Mutational analysis of a minibinder against a beta-ketoacyl synthase domain

The target is a beta-ketoacyl synthase N-terminal domain-containing protein from Pasteurellaceae.

Target sequence: MEVIAEFQVTEQLDDKTLRQRLKELGVDARRLSRFTQLALLGALNLREFVNGESAVYLGSNFNSPSKFYKMFNNLLQEHLPSPLDFMANINNAAVFQIAQSLDLQGAGIFLALEKHEMAKLFDLAELDLAPNQTALIGWVFEHPQQHQQDESCWWVVRGL

Starting minibinder sequence: SILAEAEAVMAKLRAVVAKIEADPKDEDLKELARLMIELAKLLQFMKAQDPKMFKEFKKNNPDDLKRIQKVFKEHQDSDAIDEVFSQ

The predicted pose of the binder on its target:
């Protein structure tokens, strides 16, 4: 598996400016969470490196026991992974919106992990991707108080 | 294998849940939270890579999964569990 492109959102953007940037990219973000908007801004800047068969792998952490409990319950639900594997939580909505905006048919996966564990998400993609299949891999973090600490870091990888 | 790792974590979870049900101590509540996070990471990976294995794990551990979730929910507001999720 090789990394063929990367992009990092480096600007501090308030909610209004973020929505305007997404509108310029063809996305109406008025009903989307800030987390989803940060994810889209990063991923859409890599659109030229993906196609309809591409997958999406998104990582972020959980910062509360109640959010973790909800994620754990949803994880145990009886349904198979699909190209748009949608779990009922905010972070899965981001994967869905990226796939919709880029017309992607590949797997859509969200993993709750720490930033230093992103290698596990790359390992998952390496095991999962078919030869020459591309994927977006992203780390998105919405800081609860300080938008300058928000992160949206993205890579495009290709299976061997 | 990832199934073997998840079963090992589940065994540790059974032990710590039994202690908490008898007498909830901060050290055991922290261990519960850490083990559940570890299990969640393993199960996310398992579900993504091998859905049949994930279904088998759930089928083999249905009552224990409900039990650990119930104990976590009962104590999720504790300072001990909150400390594990802080920062």
């Amino acid at each position: 598996m090789e990394v063929i492109a990367e992009f990092q959102v480096t600007e501090q953007l308030d909610d209004k400016t973020l929505r305007q940037r997404l509108k310029e990219l063809g996305v109406d973000a008025r009903r989307l969470s800030r987390f989803t908007q940060l994810a889209l801004l990063g991923a859409l800047n890599l659109r030229e490196f993906v196609n309809g068969e591409s997958a999406v792998y998104l990582g972020s952490n959980f910062n509360s026991p109640s959010k973790f409990y909800k994620m754990f319950n949803n994880l145990l639900q009886e349904h198979l992974p699909s190209p748009l594997d949608f779990m009922a939580n905010i972070n899965n909505a981001a994967v869905f919106q990226i796939a919709q905006s880029l017309d992607l048919q590949g797997a859509g996966i969200f993993l709750a992990l720490e930033k230093h564990e992103m290698a596990k998400l790359f390992d998952l993609a390496e095991l999962d991707l078919a030869p020459n299949q591309t994927a977006l891999i992203g780390w998105v973090f919405e800081h609860p108080q300080q938008h300058q600490q928000d992160e949206s870091c993205w890579w495009v990888v290709r299976g061997l | 294998s990832i199934l073997a790792e998840a079963e090992a974590v589940m065994a540790k979870l059974r032990a710590v849940v039994a202690k908490i049900e008898a007498d909830p101590k901060d050290e055991d509540l922290k261990e519960l939270a850490r083990l559940m996070i570890e299990l969640a990471k393993l199960l996310q990976f398992m579900k993504a890579q091998d859905p049949k294995m994930f279904k088998e794990f759930k089928k083999n551990n249905p009552d224990d999964l409900k039990r650990i979730q119930k104990v976590f929910k009962e104590h999720q507001d504790s300072d001990a569990i909150d400390e594990v999720f802080s920062q």

All structures here are predicted, and each mutation's effect on binding is computed from them rather than measured.

The first candidate carries Q69→E in the binder's third helix, where the glutamine rests against target F72 and hydrogen-bonds to target N73. The prediction is essentially unchanged, and the parent sequence is retained. Glutamate keeps both interactions and also reaches target L76. Its similar shape and ability to accept a hydrogen bond probably make it an even exchange.

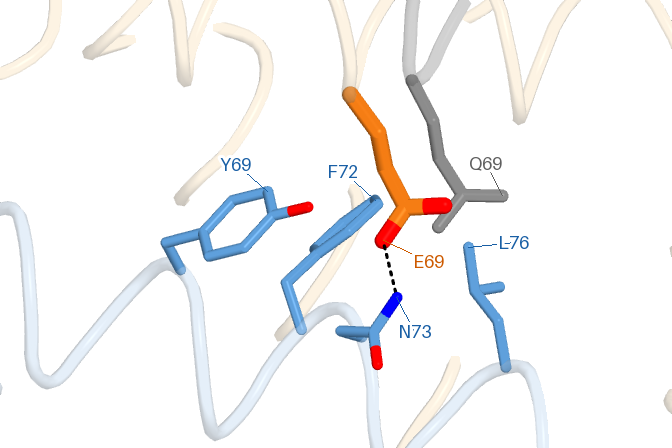
Q69→E beside target Y69, F72, N73 and L76, with the old side chain in gray, the new one in orange and target residues in blue. Each close-up shows one of several predicted models, with close polar atoms joined by dashes; a bond that most other predictions lack is treated as absent in the text.

The next candidate combines K58→S with Q69→H. Binder K58, also in the third helix, lies against target L76, hydrogen-bonds to its backbone and forms a salt bridge with target E78. The pair ranks lower and is discarded. No reliable binding arrangement emerges, so the new contacts are unknown. Serine lacks lysine's reach and charge, but the histidine may also be responsible.

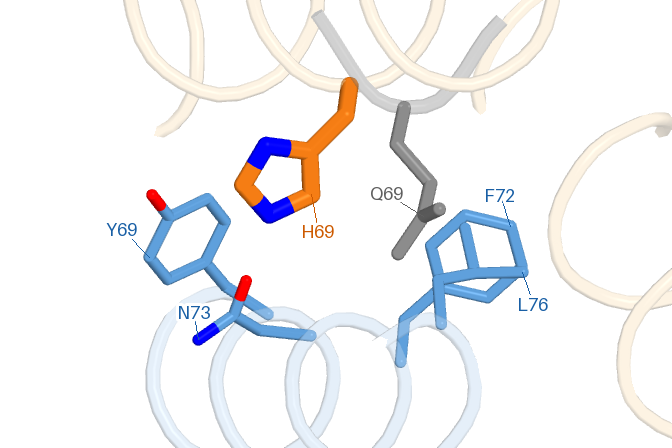
Q69→H near target Y69, F72, N73 and L76.

F85→R replaces a ring in the binder's fourth helix that sits against target S64, P65 and F68. This candidate is a far poorer predicted binder and is dropped. The model cannot place it on the target with confidence. A flexible, charged side chain is probably a poor substitute for a flat, nonpolar one against proline and phenylalanine.

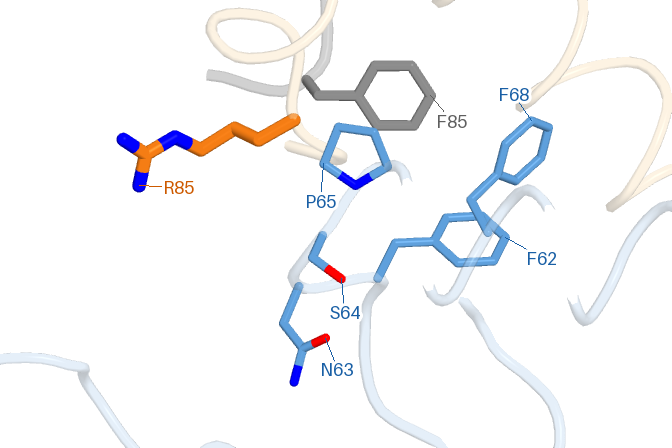
F85→R with target F62, S64, P65 and F68.

A different substitution of that ring, F85→S, is paired with K47→L, which removes a second-helix lysine that hydrogen-bonds to the backbone of target L75. The candidate comes out far behind in the prediction and is rejected. Again, the placement is uncertain. Losing the ring could explain both results at position 85, although K47→L may contribute here.

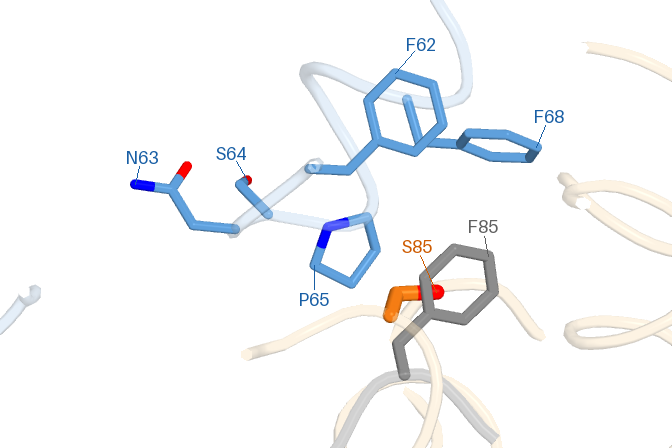
F85→S with target F62, S64, P65 and F68.

A48→L enlarges a second-helix residue that only grazes target I109. The mutation is computed to be favorable, and this candidate becomes the parent sequence. Leucine reaches target L111, while binder Q49 loses contact with target L124. The gain likely comes from covering hydrophobic surface on a target strand that alanine is too short to reach.

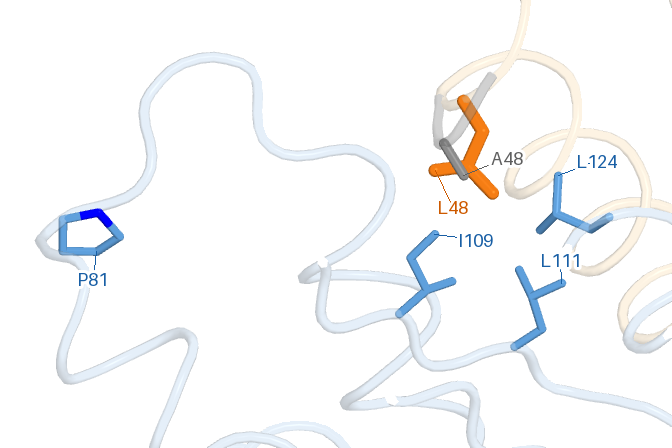
A48→L among target I109, L111 and L124.

Next, A40→V and Q69→R are introduced together. Binder A40, in the second helix, faces target F68 and F72, and Q69 still contacts target F72 and N73. The result is a better predicted binder, which takes over as the parent sequence. Valine meets the same rings as alanine, while arginine keeps the glutamine's interactions and adds target L76. Binder I37 and K41 gain target F62, although binder L39 loses target F72. Fuller packing is a plausible cause, but neither mutation can be credited alone.

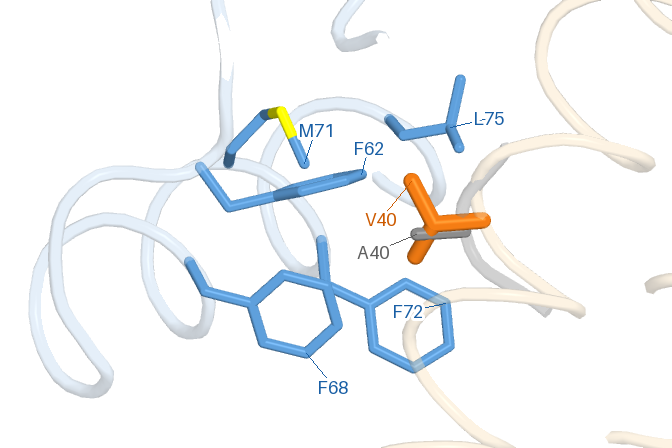
A40→V facing target F62, F68, M71, F72 and L75.

D26→P alters a second-helix position with no consistent target contact. The candidate ranks level with the parent sequence, which stays in place. Proline likewise makes no steady contact, and distance from the interface probably explains the neutral result.

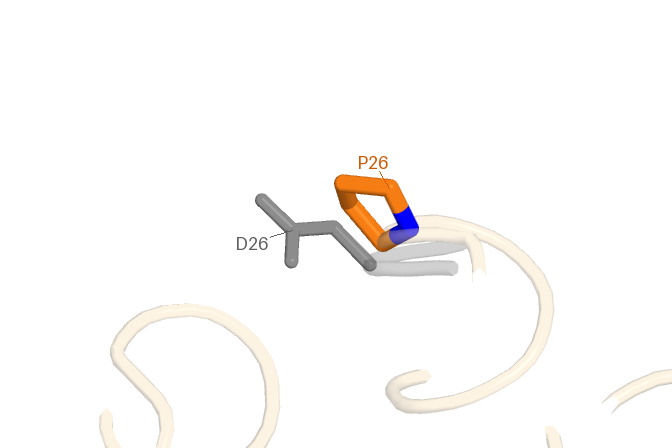
D26→P, with no target residue close enough to be drawn.

K41→G removes a second-helix side chain that lies along target F62 and E117 and forms a salt bridge with the latter. The change is computed to be unfavorable and is not kept. Glycine only skims target L111 and A112, neighboring contacts shift, and binder E38 now sits near the like-charged target E117. The likely cost is an attraction replaced by a repulsion, perhaps compounded by glycine's weak preference for helices.

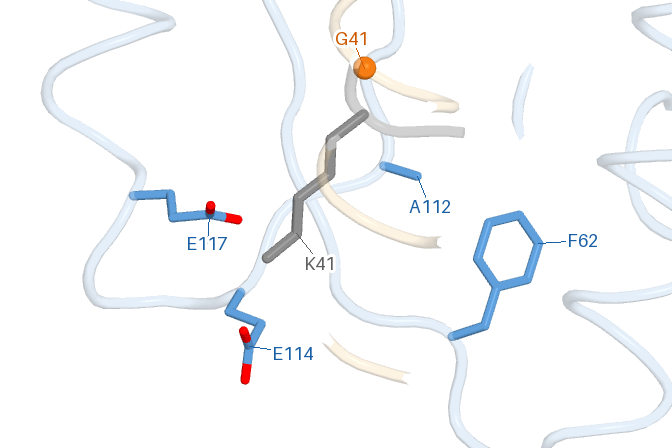
K41→G near target F62, A112, E114 and E117.

L48→M exchanges a leucine that, in the current parent sequence, touches target I109 and L111. This candidate ranks lower, so leucine remains. Methionine keeps I109 but trades L111 for L124. Its unbranched, flexible chain may fit this hydrophobic patch less snugly.

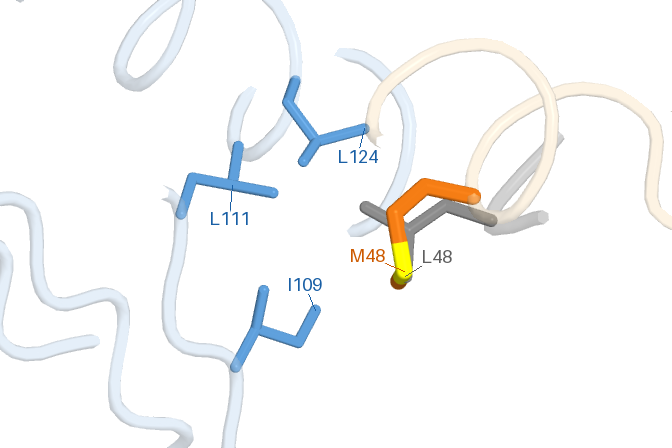
L48→M among target I109, L111 and L124.

The following candidate joins V40→A to Q76→E. Binder V40 contacts target F68 and F72, while Q76, in a binder loop, only brushes target P65, S66 and Y69. The combination is a poorer predicted binder and is set aside. Alanine still touches both rings and glutamate settles against target S66, while target F72 loses binder I68 and regains binder L39. Less bulk at position 40 may loosen the packing, but the new charge could also matter.

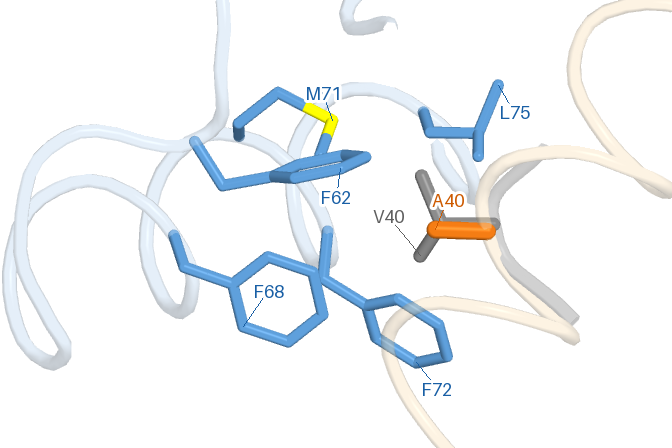
V40→A facing target F62, F68, M71, F72 and L75.

K47→L returns, now with L65→V. In this parent sequence, binder K47 makes only glancing contact with target L75, and L65, in the third helix, leans on target L76. The pair falls behind in the prediction and is not adopted. The new leucine reaches target P83 and M87, and valine retains L76. However, binder I37 and K41 lose target F62, and binder Q44 loses target L75. The added contacts may come at the expense of the second helix's fit, though the two mutations cannot be separated.

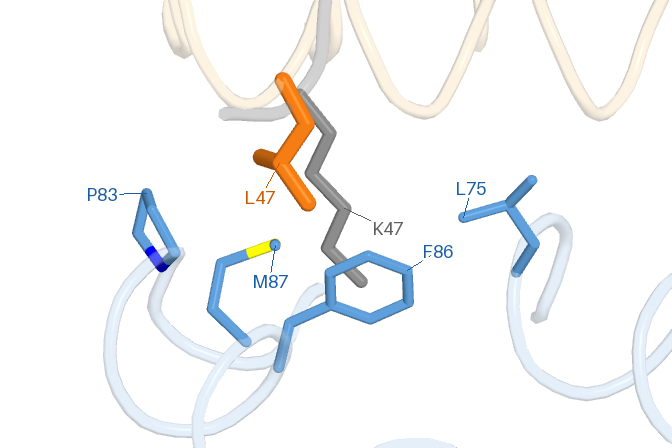
K47→L near target L75, P83, F86 and M87.

I37→Y and F45→H both alter the second helix, where I37 touches target F62 and F68, and F45 touches target L111 and K120. Together they are computed to be unfavorable, and the parent sequence stands. Tyrosine preserves the isoleucine's contacts and adds a hydrogen bond to target N61, whereas histidine makes no lasting contact. Losing the nonpolar ring against L111 may outweigh that bond, although the larger tyrosine could itself be disruptive.

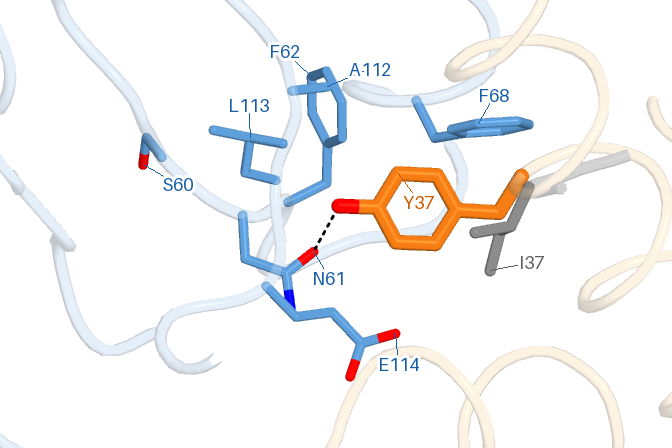
I37→Y beside target N61, F62 and F68.

L43→A is then combined with R69→Y. Binder L43, in the second helix, lies just at the edge of target F72, L75 and L76, while R69 contacts F72 and L76 and hydrogen-bonds to target N73. The prediction hardly moves, and neither mutation is carried forward. Alanine nestles against L75 and L76, and tyrosine meets target Y69, F72, N73 and Q77 without the hydrogen bond. Binder K58 also loses its hydrogen bond and salt bridge, so new packing and lost polar interactions may roughly cancel.

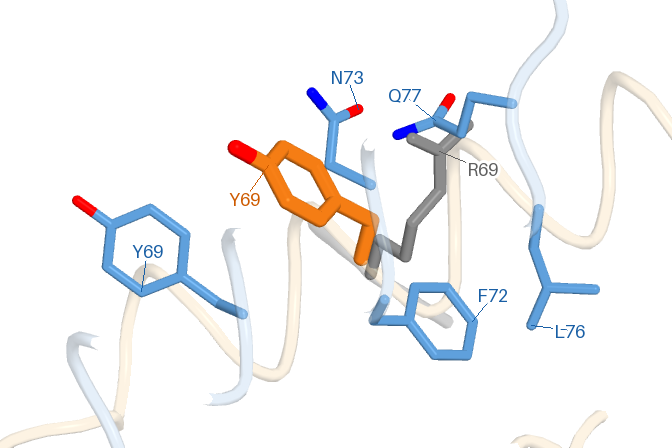
Binder R69→Y beside target Y69, F72, N73, L76 and Q77.

F54→N and K73→Q change third-helix residues that rest on target L75 and Y69, respectively. This candidate ranks below the parent sequence and is discarded. Glutamine stays against Y69 and gains a hydrogen bond to it, but asparagine scarcely reaches L75, and binder K58 loses its salt bridge with target E78. Reduced hydrophobic cover of L75 is a plausible cause, though it is not tested in isolation.

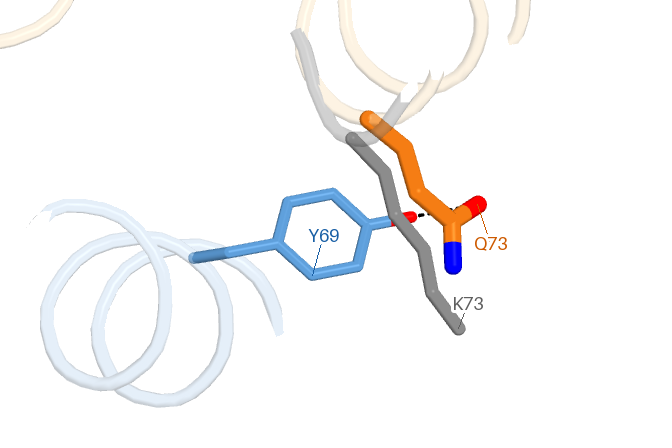
K73→Q next to target Y69.

Also in the third helix, K55→P accompanies F72→L. Binder K55 has only marginal contact with target E78, while binder F72 sits against target P65, F68 and Y69. The candidate comes out far behind in the prediction and is rejected. Proline makes no regular contact, and leucine touches target Y69 and F72 but leaves P65 and F68. Binder F54 and K58 also lose their packing against target L75 and L76. Either the missing ring or a proline-induced distortion of the helix could be responsible.

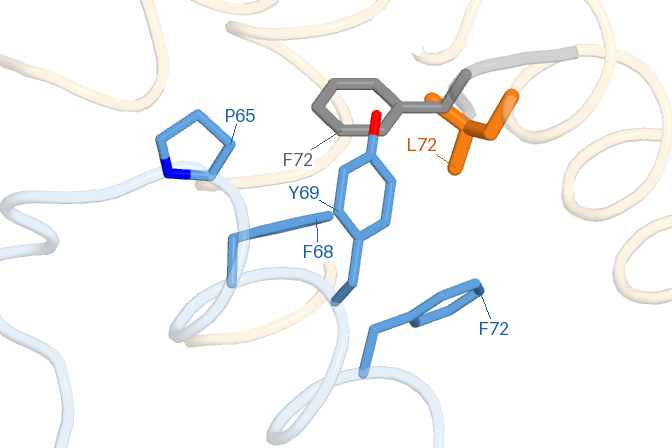
Binder F72→L among target P65, F68, Y69 and F72.

V40→F is paired with R69→L. The valine contacts target F68 and F72, and the arginine contacts target F72 and L76 while hydrogen-bonding to N73. The pair ranks higher and forms the new parent sequence. Phenylalanine keeps the valine's partners and extends to target F62, M71, L75 and A112, while leucine lies against target Y69 and F72. Binder L39 and L43 also engage target F72, and binder K47 hydrogen-bonds to the L75 backbone. The ring appears to fill a hydrophobic pocket, although leucine may share the credit. The hydrogen bond to N73 seems dispensable in this setting.

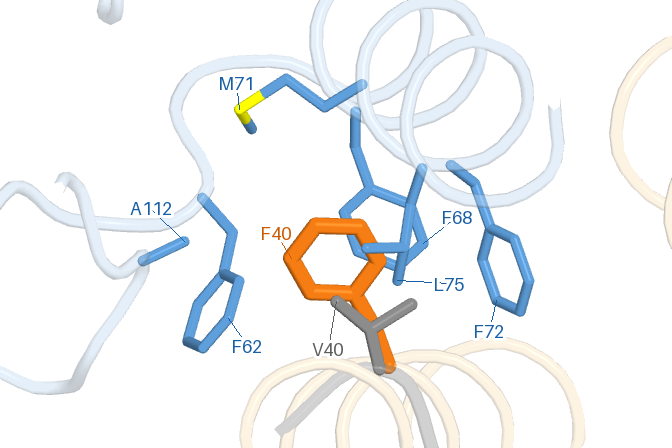
V40→F among target F62, F68, M71, F72, L75 and A112.

L48→I swaps the leucine against target L111 for its isomer. The computed outcome is about the same, so leucine is kept. Isoleucine contacts target L124 instead. Methionine also shifts toward L124 yet ranks lower in its own comparison, so contacts alone do not explain the difference, and a branched shape may matter.

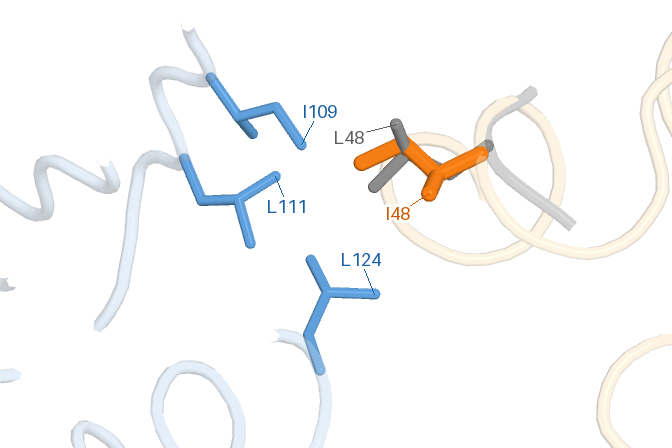
L48→I among target I109, L111 and L124.

F40→W and L69→Y enlarge the ring lodged among target F62, F68, M71, F72, L75 and A112 and the leucine resting on target Y69 and F72. The result is a far poorer predicted binder, and the parent sequence is retained. The model finds no trustworthy arrangement for the complex. Because tyrosine at position 69 appears in an earlier neutral pair, tryptophan overfilling the pocket is the likelier explanation, though that comparison involves a different background.

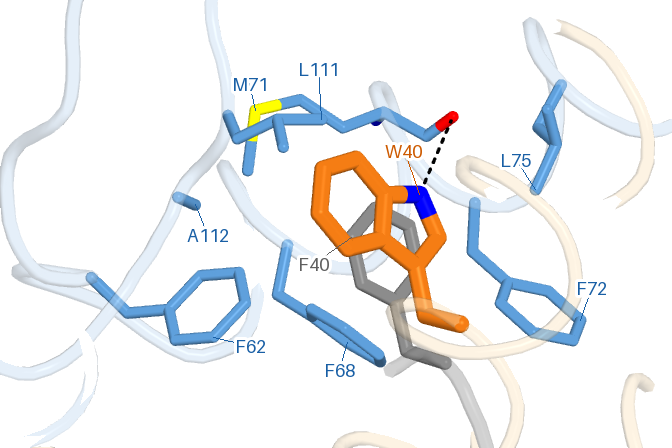
F40→W among target F62, F68, M71, F72, L75, L111 and A112.

The best design overall differs from the start by A40→F, A48→L and Q69→L. It ranks far higher than the starting design, and its interface is predicted with confidence.

Final sequence: SILAEAEAVMAKLRAVVAKIEADPKDEDLKELARLMIELFKLLQFMKLQDPKMFKEFKKNNPDDLKRILKVFKEHQDSDAIDEVFSQ

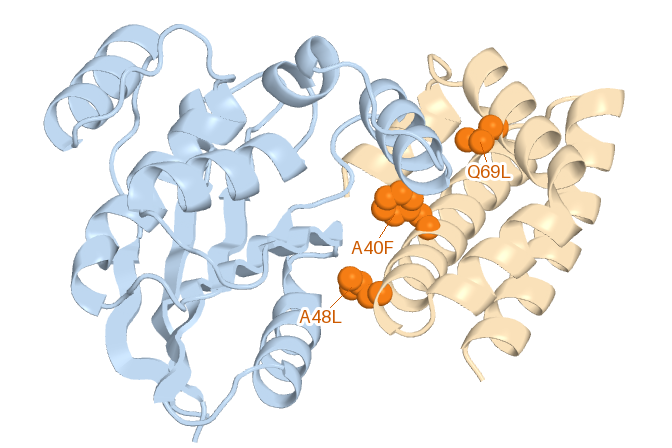
The final complex, with the target in pale blue, the binder in pale orange and side chains that differ from the start as orange spheres.

For this target, the predictions favor broad hydrophobic coverage of the helix bearing P65, F68, Y69, F72, L75 and L76, and of the neighboring strand around L111. Binder position 40 appears best served by phenylalanine, and position 48 by a branched aliphatic residue, leucine or isoleucine. Position 69 seems more permissive, with leucine in the highest-ranked design. The predictions also favor keeping binder F85 against target P65 and F68. Mutations made in pairs lend weaker support to binder F45, F54 and F72, which cover target L111, L75 and the P65, F68 and Y69 cluster, respectively.

Around this core, the modelled interface pairs binder K41 and K58 with target E117 and E78, and uses binder Q44, K47 and K58 to hydrogen-bond to the target backbone. The predictions argue against arginine at 85, glycine at 41 and methionine at 48. With less certainty, they also disfavor tryptophan at 40, proline at 55, shortening K58, and smaller or more polar replacements for the interface phenylalanines.